Scientist: The target is an Fe2OG dioxygenase domain-containing protein from Bdelloidea: MEELNFEHTAITMYGKPVSLPRLQSWFAEEGLVVKELFQKQKQHVWTAPMLKLKAQLENQLDVKFDYCLVNLYRDGNDHINFHADNEAKDIIASMTLGATRRFVIRHLSCFGKVLTRKRKPLTTPDKKEYEFSLTNGSLIVMLGDMQQYWKHSVPKEKMVKDPRINLTFRTMQDK

The starting nanobody, numbered sequentially along its chain, is: DVQLQASGGGSVQAGGSLRLSCVASQNIEDLILMGWYRQVPGSQRERVALINRISTYYAGSVEGRFTISRDNAKNSIYLQMNNLKPEDSAVYYCRALGDPVYWGQGTQVTVSS

Modelled complex:
């Protein structure tokens, strides 16, 4: 399903005989091995602008980030369904560049769950959903328990025609 | 400038409880992140717990024993510390992150064996 959708999207994006332009790229310290990203083969070493942003965020948030996952949403037809980033340990700093997109956060109870991902009883909060409009330069900070109790999504928005880049700075779970 | 006033420290026997409070001079909804740190003399400052509007973080050494909370109406965050151990003895500091870094005066926690 997703592979088919990806290929159809890629075909409509190209008019050229070259490779697909949609990439999930990641940036890390030289020599860092991130098992959940190892198979992508698109590890890049930090660029000068990325290091500047990384250092600023690390200072503001008192954290050392190990890698950054970059997602390109070409237009409003690109999306990510509700999920959790179970591989992240500490703080996730997610920055938006380009087009404004909705960011929706729902409590696990909205999906019929009665246990957390660590098999603990799930207490349902009064407010079960948050929605943000992530504009260019917006920063969302997710702390460790966010992935235990909540899922997040970037819904399709067919009226959005311009691309959005998401920079997600993370720490390694096992180190 | 953000002013932070931490209180609630004291002496307790191992297994006991304490509740730390931190009052901020600004509306804490305007702060991206707040939390508690601790330091034993001669050691580096350790991050204990963080909180924002939706989520929390705990250091592994305190998870399950400590609970951070916030009260927007009182511009305060709290740290409920249960089942205290001698290793928890330290000066505890409240901190606001995302602004220029501010440290309040610490509050001493001493846990006797």
């Amino acid at each position: 399903m997703e592979e088919l959708n990806f290929e159809h999207t890629a075909i409509t994006m190209y008019g050229k005989p070259v490779s697909l332009p949609r990439l999930q790229s990641w940036f890390a310290e030289e020599g860092l091995v991130v098992k959940e990203l190892f198979q992508k083969q698109k590890q890049h070493v930090w660029t000068a602008p990325m290091l500047k942003l990384k250092a600023q965020l690390e200072n503001q948030l008192d954290v050392k980030f190990d890698y950054c996952l970059v997602n390109l949403y070409r237009d409003g037809n690109d999306h990510i369904n509700f999920h959790a980033d179970n591989e992240a340990k500490d703080i996730i700093a997610s920055m938006t560049l380009g087009a404004t997109r909705r960011f929706v956060i729902r409590h696990l109870s909205c999906f019929g769950k009665v246990l957390t991902r660590k098999r603990k009883p799930l207490t349902t909060p009064d407010k079960k959903e948050y929605e943000f409009s992530l504009t260019n330069g917006s920063l969302i900070v997710m702390l460790g328990d966010m992935q235990q109790y909540w899922k997040h999504s970037v819904p399709k928005e067919k009226m959005v025609k311009d691309p959005r880049i998401n920079l997600t700075f993370r720490t390694m779970q096992d180190k | 400038d953000v002013q932070l006033q931490a209180s609630g420290g004291g002496s307790v026997q191992a297994g006991g409880s304490l509740r730390l409070s931190c009052v901020a001079s600004q509306n804490i909804e305007d702060l991206i992140l707040m939390g508690w740190y601790r330091q034993v003399p001669g050691s580096q400052r350790e991050r204990v717990a963080l909180i924002n509007r939706i989520s929390t973080y705990y250091a592994g050494s305190v998870e399950g024993r400590f609970t951070i909370s916030r009260d927007n109406a009182k511009n305060s965050i709290y740290l409920q510390m249960n089942n205290l151990k001698p290793e928890d003895s330290a000066v505890y500091y409240c901190r606001a992150l995302g602004d220029p870094v501010y440290w309040g005066q610490g509050t001493q926690v001493t846990v006797s064996s």

Colleague: Every structure and outcome here comes from computed predictions, not from measurements of binding.

Scientist: The first trial puts valine in place of Ile54 and asparagine in place of Ser55 in the binder's CDR2 loop, with glycine in place of Arg95 in CDR3. What happens?

Colleague: Ile54 rests against target Tyr130, Phe132 and Trp150. Ser55 hydrogen-bonds to the backbone of target Leu143 and touches Met146, while Arg95 forms a salt bridge with target Asp62. The variant ranks far worse, with no reliable pose. Losing the charge pair may contribute, but the mutations cannot be separated.

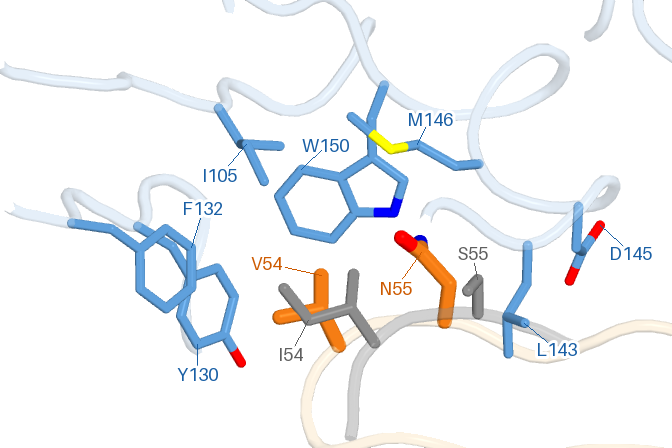
Valine at 54 and asparagine at 55 near target Tyr130, Leu143 and Trp150, with old side chains gray, new ones orange and target residues blue. In every panel, a dashed line is a polar contact in that particular model; the text goes by what most predictions agree on, which may be fewer bonds.

Scientist: What about tyrosine in place of Ser55, plus phenylalanine in place of Leu97 and alanine in place of Gly98 in CDR3?

Colleague: Ser55 holds target Leu143, Leu97 grazes target Gln60 through Asp62, and Gly98 shares a backbone hydrogen bond with that Gln60. The predicted loss is large. No dependable pose emerges, so crowding by the bigger side chains is only a guess.

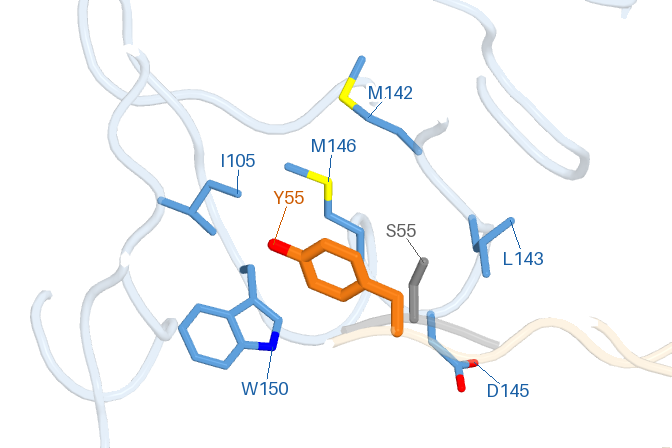
Tyrosine in place of Ser55, near target Leu143, Met146 and Trp150.

Scientist: And valine in place of Ile54, threonine in place of Tyr57 and lysine in place of Arg95?

Colleague: Ile54 meets the target's aromatic cluster, Tyr57 in CDR2 leans on target Leu143, and Arg95 pairs with target Asp62. This ranks better and becomes the template for further mutations. Val54 touches target Tyr130, Met146 and Trp150, and its backbone hydrogen-bonds to that tryptophan. Thr57 bonds to target Asp90 and the Gly144 backbone, while Lys95 keeps the salt bridge and reaches the target's Gln60 backbone. The added hydrogen bonds plausibly help together.

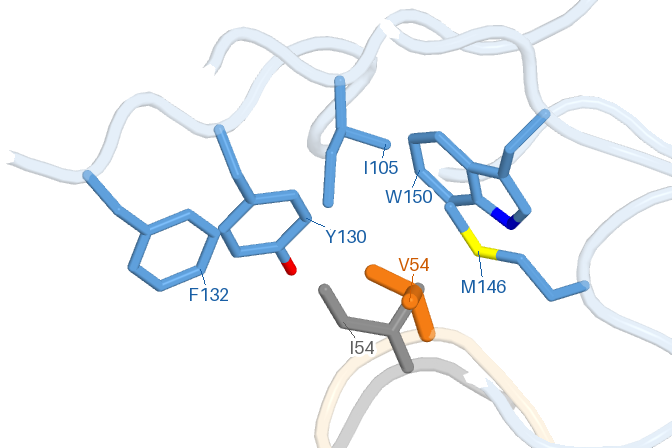
Valine in place of Ile54, near target Tyr130, Met146 and Trp150.

Scientist: Suppose CDR2 takes valine in place of Leu50 and arginine in place of Asn52?

Colleague: Both original residues touch target Leu143, and Asn52 hydrogen-bonds to the target's Val141 backbone. The result is a far poorer predicted binder that cannot be placed with confidence. A long, charged arginine may suit this hydrophobic stretch badly, and valine may fall short of it.

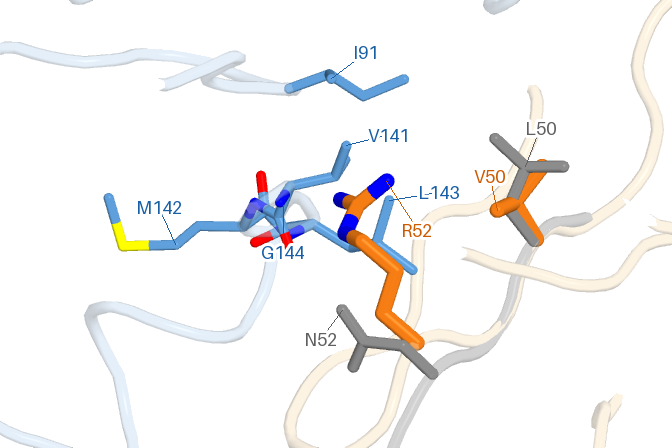
Arginine at 52 and valine at 50, laid onto the earlier pose near target Val141 and Leu143.

Scientist: How about isoleucine in place of Val54, arginine in place of Lys95 and tyrosine in place of Asp99?

Colleague: Val54 sits against target Tyr130, Met146 and Trp150, Lys95 links target Gln60 and Asp62, and Asp99 in CDR3 has no consistent partner. The set is predicted to destabilize the complex. Ile54 regains target Phe132, but Arg95 makes no salt bridge and Tyr99 finds no lasting contact. Binder Ile32 and Leu33 also let go of target Val141. Those lost contacts may explain the drop.

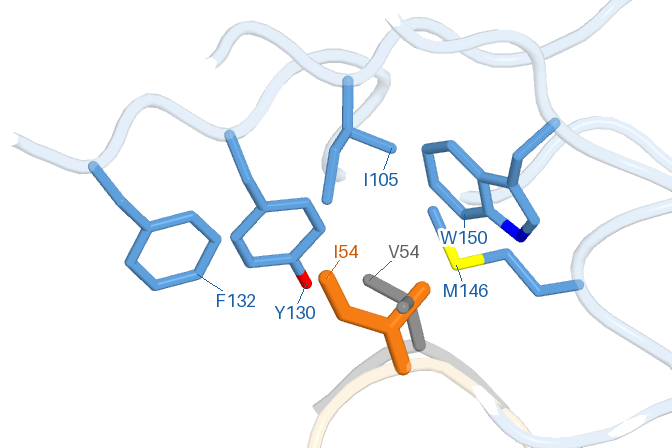
Isoleucine in place of Val54, near target Tyr130, Phe132 and Trp150.

Scientist: What of glutamate in place of Arg53, phenylalanine in place of Thr56 and tyrosine in place of Asp99?

Colleague: In CDR2, Arg53 lies on target Tyr130 and Phe132, and Thr56 hydrogen-bonds to target Gly144 and Asp145. Asp99 remains unengaged. This is a predicted gain and the new template. Glu53 keeps target Tyr130, while Phe56 only brushes the target's Leu143 loop and Tyr99 grazes target Gln60. Hydrogen bonds disappear, as does binder Arg47's salt bridge to target Asp90, so the contacts do not explain the gain.

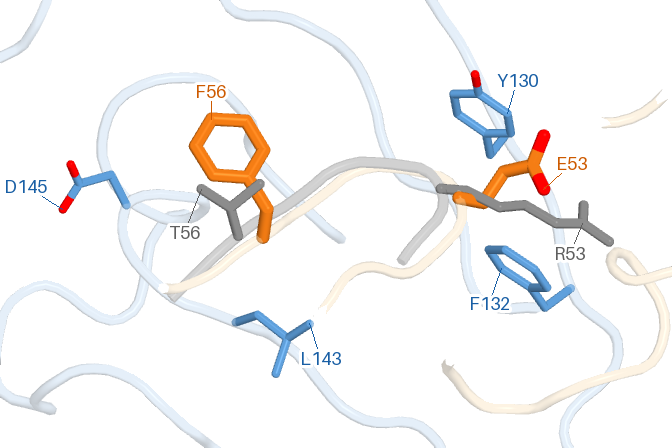
Phenylalanine at 56 and glutamate at 53, near target Tyr130, Leu143 and Asp145.

Scientist: Then aspartate in place of Ser55, valine in place of Phe56 and asparagine in place of Tyr99?

Colleague: Ser55 contacts target Leu143 and Met146, while the two aromatics touch the target only lightly. The variant ranks worse. Asp55 bonds to the backbone of both those target residues, Val56 engages target Asp145, and Asn99 has no regular partner. Placing Asp55 against the like-charged Asp145 may be costly, as may the loss of binder Arg47's bonds to the target backbone.

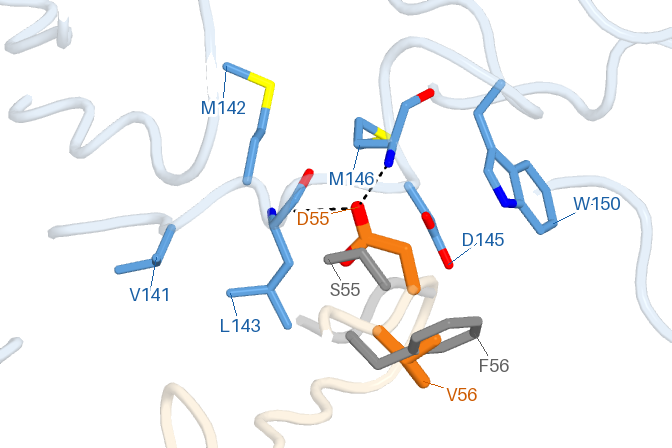
Aspartate at 55 and valine at 56, near target Leu143, Asp145 and Met146.

Scientist: And isoleucine in place of Leu50, threonine in place of Val54 and glutamine in place of Ser55?

Colleague: Leu50 and Ser55 both meet target Leu143, and Val54 meets target Tyr130, Met146 and Trp150. This ranks far worse and yields no trustworthy pose. A hydroxyl at 54 could be unwelcome on that hydrophobic patch, though the trial does not isolate it.

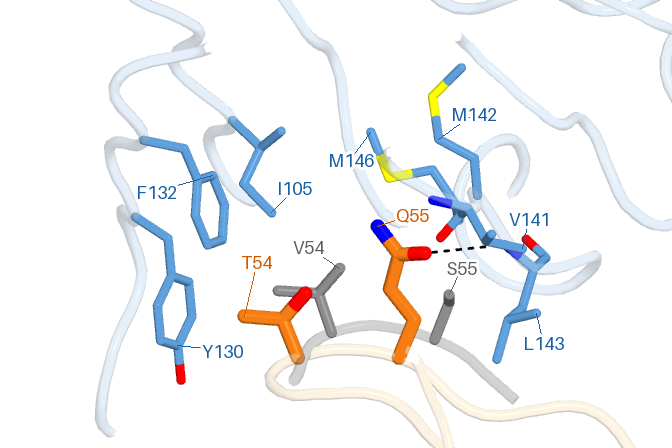
Glutamine at 55 and threonine at 54, near target Tyr130, Leu143 and Met146.

Scientist: What if isoleucine in place of Leu50 comes with serine in place of Asn52 and asparagine in place of Ser55?

Colleague: Leu50 and Ser55 share target Leu143, and Asn52 bonds to the target's Val141 backbone. The predicted loss is again large. Ile50 and Asn55 maintain contact with Leu143, but Ser52 makes no bond to Val141, and binder Val54 loses its bond to target Trp150. Serine may be too short to reach the target strand.

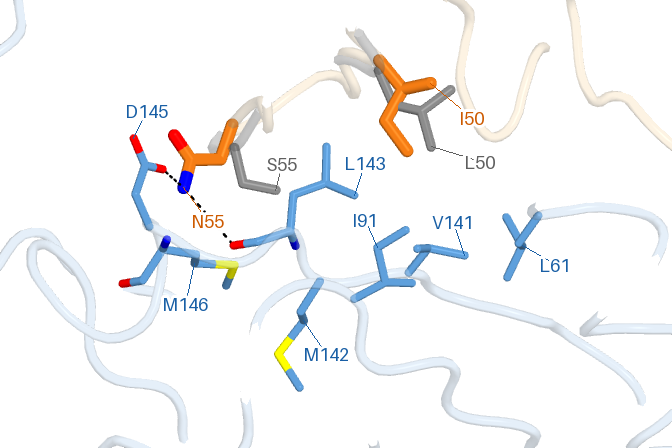
Asparagine at 55 and isoleucine at 50, near target Leu143, Asp145 and Met146.

Scientist: How do methionine in place of Ser55 and threonine in place of Val101 fare?

Colleague: Ser55 bonds to the target's Leu143 backbone, and Val101 in CDR3 rests on target Gln60. The ranking is about level, so the template stays. Met55 gives up the bond but spreads over target Leu143, Asp145, Met146 and Trp150, while Thr101 just skims Gln60. Methionine's flexible, nonpolar chain may repay the lost bond through packing.

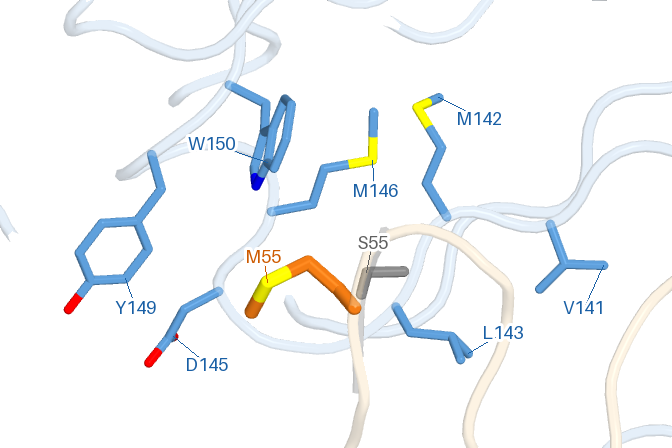
Methionine in place of Ser55, near target Leu143, Met146 and Trp150.

Scientist: And phenylalanine in place of Asn52 with isoleucine in place of Ser55?

Colleague: The originals hydrogen-bond to the target backbone at Val141 and Leu143. This is a poorer predicted binder, and its pose changes. Phe52 lands on target Met50, Leu97, Ile165 and Leu167, and Ile55 on target Phe6, Ser25, Phe27 and His44. Neither side chain can make the old bonds, which may have helped position CDR2.

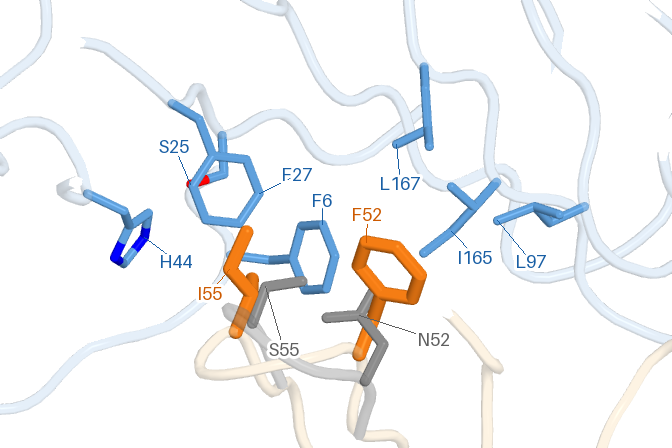
Isoleucine at 55 and phenylalanine at 52 near target Phe6, Phe27 and Ile165, with the old binder laid onto the new pose.

Scientist: What about threonine in place of Ser55 and phenylalanine in place of Tyr99?

Colleague: Ser55 engages target Leu143 and Met146, and Tyr99 grazes target Gln60. The pair is predicted to destabilize the complex greatly. Phe99 settles against target Gln60 and Leu139, but Thr55 touches target Asp145 and Met146 without the Leu143 bond. Binder Val54 and Arg47 lose hydrogen bonds too. Threonine's branching may shift CDR2, although the missing tyrosine hydroxyl could also matter.

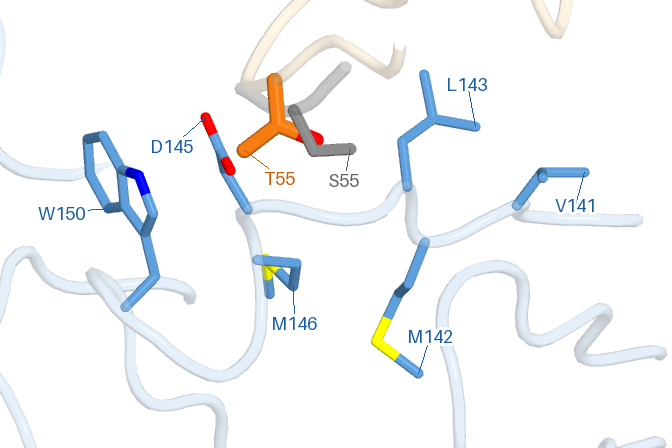
Threonine in place of Ser55, near target Leu143, Asp145 and Met146.

Scientist: Suppose the binder takes isoleucine in place of Val54 and aspartate in place of Gly98?

Colleague: Val54 contacts target Tyr130, Met146 and Trp150, while Gly98 now has no stable partner. This ranks better and becomes the template. Ile54 loses the backbone bond to Trp150 but keeps that packing and adds target Ile105 and Phe132. Asp98 makes no lasting contact. Fuller hydrophobic packing is a plausible cause, but it is not isolated, and isoleucine was also part of a losing set with Arg95.

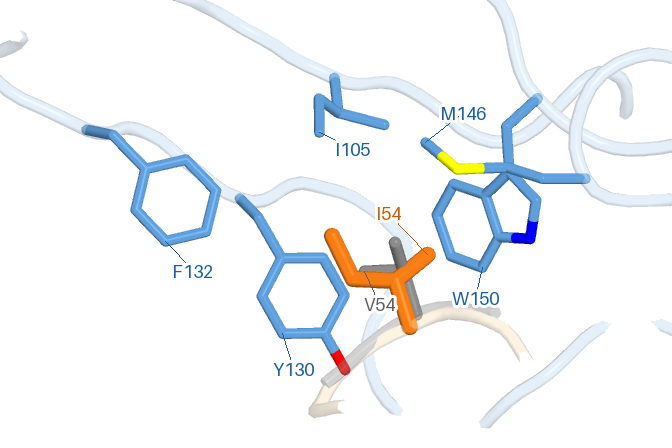
Isoleucine in place of Val54, near target Ile105, Phe132 and Trp150.

Scientist: And arginine in place of Ser55, valine in place of Thr57 and proline in place of Leu97?

Colleague: Ser55 bonds to target Leu143, Thr57 bonds to target Asp90, and Leu97 lies against target Gln60. The variant ranks far worse, with no credible pose. Valine lacks threonine's hydroxyl, arginine adds bulk and charge, and proline constrains the backbone, so any of them could contribute.

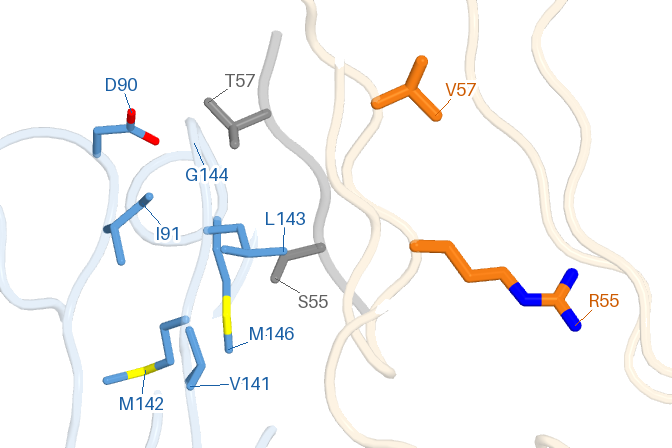
Valine at 57 and arginine at 55, laid onto the earlier pose near target Asp90 and Leu143.

Scientist: What comes of methionine in place of Leu50, asparagine in place of Lys95 and threonine in place of Val101?

Colleague: Leu50 touches target Leu143, Lys95 holds target Gln60 and Asp62, and Val101 also meets Gln60. The prediction is essentially unchanged, and the template is kept. Asn95 disengages and binder Tyr37 loses target Asp62, but Met50 adds target Leu61 and Ile91, and Thr101 hydrogen-bonds to Gln60. These gains may offset the missing salt bridge.

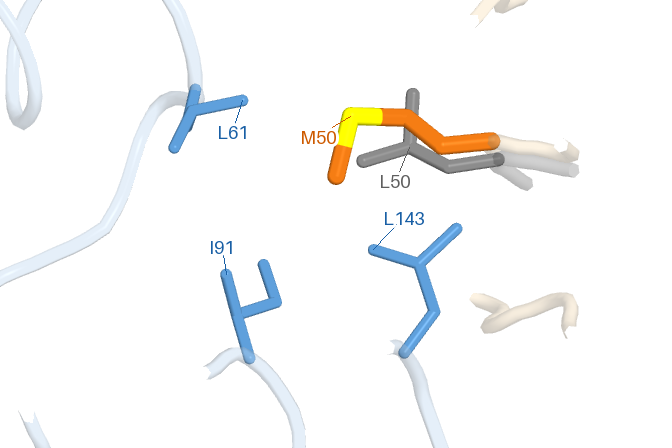
Methionine in place of Leu50, near target Leu61, Ile91 and Leu143.

Scientist: How about phenylalanine in place of Ile51, glutamate in place of Ser55 and glutamine in place of Thr57, all in CDR2?

Colleague: Ile51 hardly reaches target Leu143, Ser55 bonds to its backbone, and Thr57 bonds to target Asp90. This is a far poorer predicted binder. Phe51 stays marginal and Gln57 keeps the Asp90 bond, but Glu55 lies on target Met146 and Trp150 without bonding to Leu143. A charge against those nonpolar residues may hurt, as may binder Arg47's lost bonds to the target backbone.

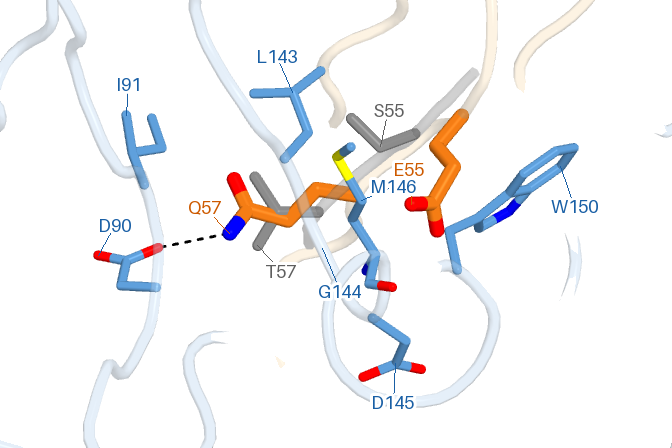
Glutamate at 55 and glutamine at 57, near target Asp90, Met146 and Trp150.

Scientist: Which design is best overall?

Colleague: The template carrying Glu53, Phe56, Thr57, Lys95, Asp98 and Tyr99, with Ile54 restored. It ranks far better than the start and has a confidently predicted interface: DVQLQASGGGSVQAGGSLRLSCVASQNIEDLILMGWYRQVPGSQRERVALINEISFTYAGSVEGRFTISRDNAKNSIYLQMNNLKPEDSAVYYCKALDYPVYWGQGTQVTVSS

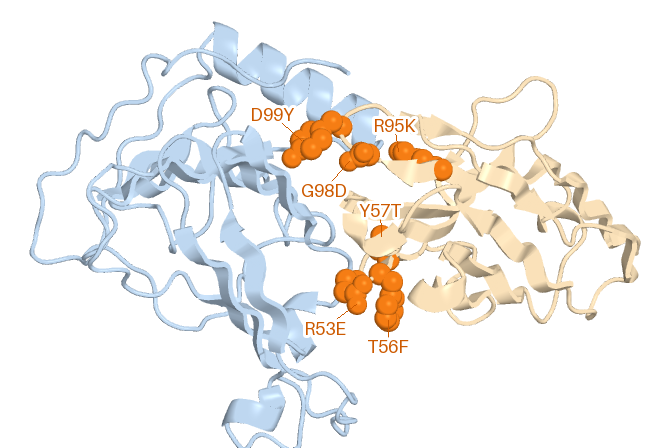
The final complex, with the target pale blue, the binder pale orange and side chains that differ from the start as orange spheres.

Scientist: So what does this target want from a binder?

Colleague: The predictions favor hydrophobic packing bordered by hydrogen bonds to the target backbone. Binder Ile54 fills the patch around target Tyr130, Phe132 and Trp150, binder Ile32 and Leu33 in CDR1 cover target Val141, and leucine or perhaps methionine at 50 covers target Leu143. The binder's neutral, polar Asn52, Ser55 and Thr57 bond to target Val141, Leu143 and Asp90 respectively.

Around target Gln60 to Asp62, they favor hydrogen-bond donors and positive charge, supplied by the binder's Lys95 and framework Tyr37 and Arg47, though the salt bridge appears replaceable. Binder Leu97 and Val101 rest on Gln60, and binder Tyr99 links it to target Leu139.

The predictions argue against replacing Asn52, and against charged, aromatic, amide or beta-branched side chains at 55, where only a methionine variant holds level. Since the mutations always come in groups, each single-position preference remains an inference.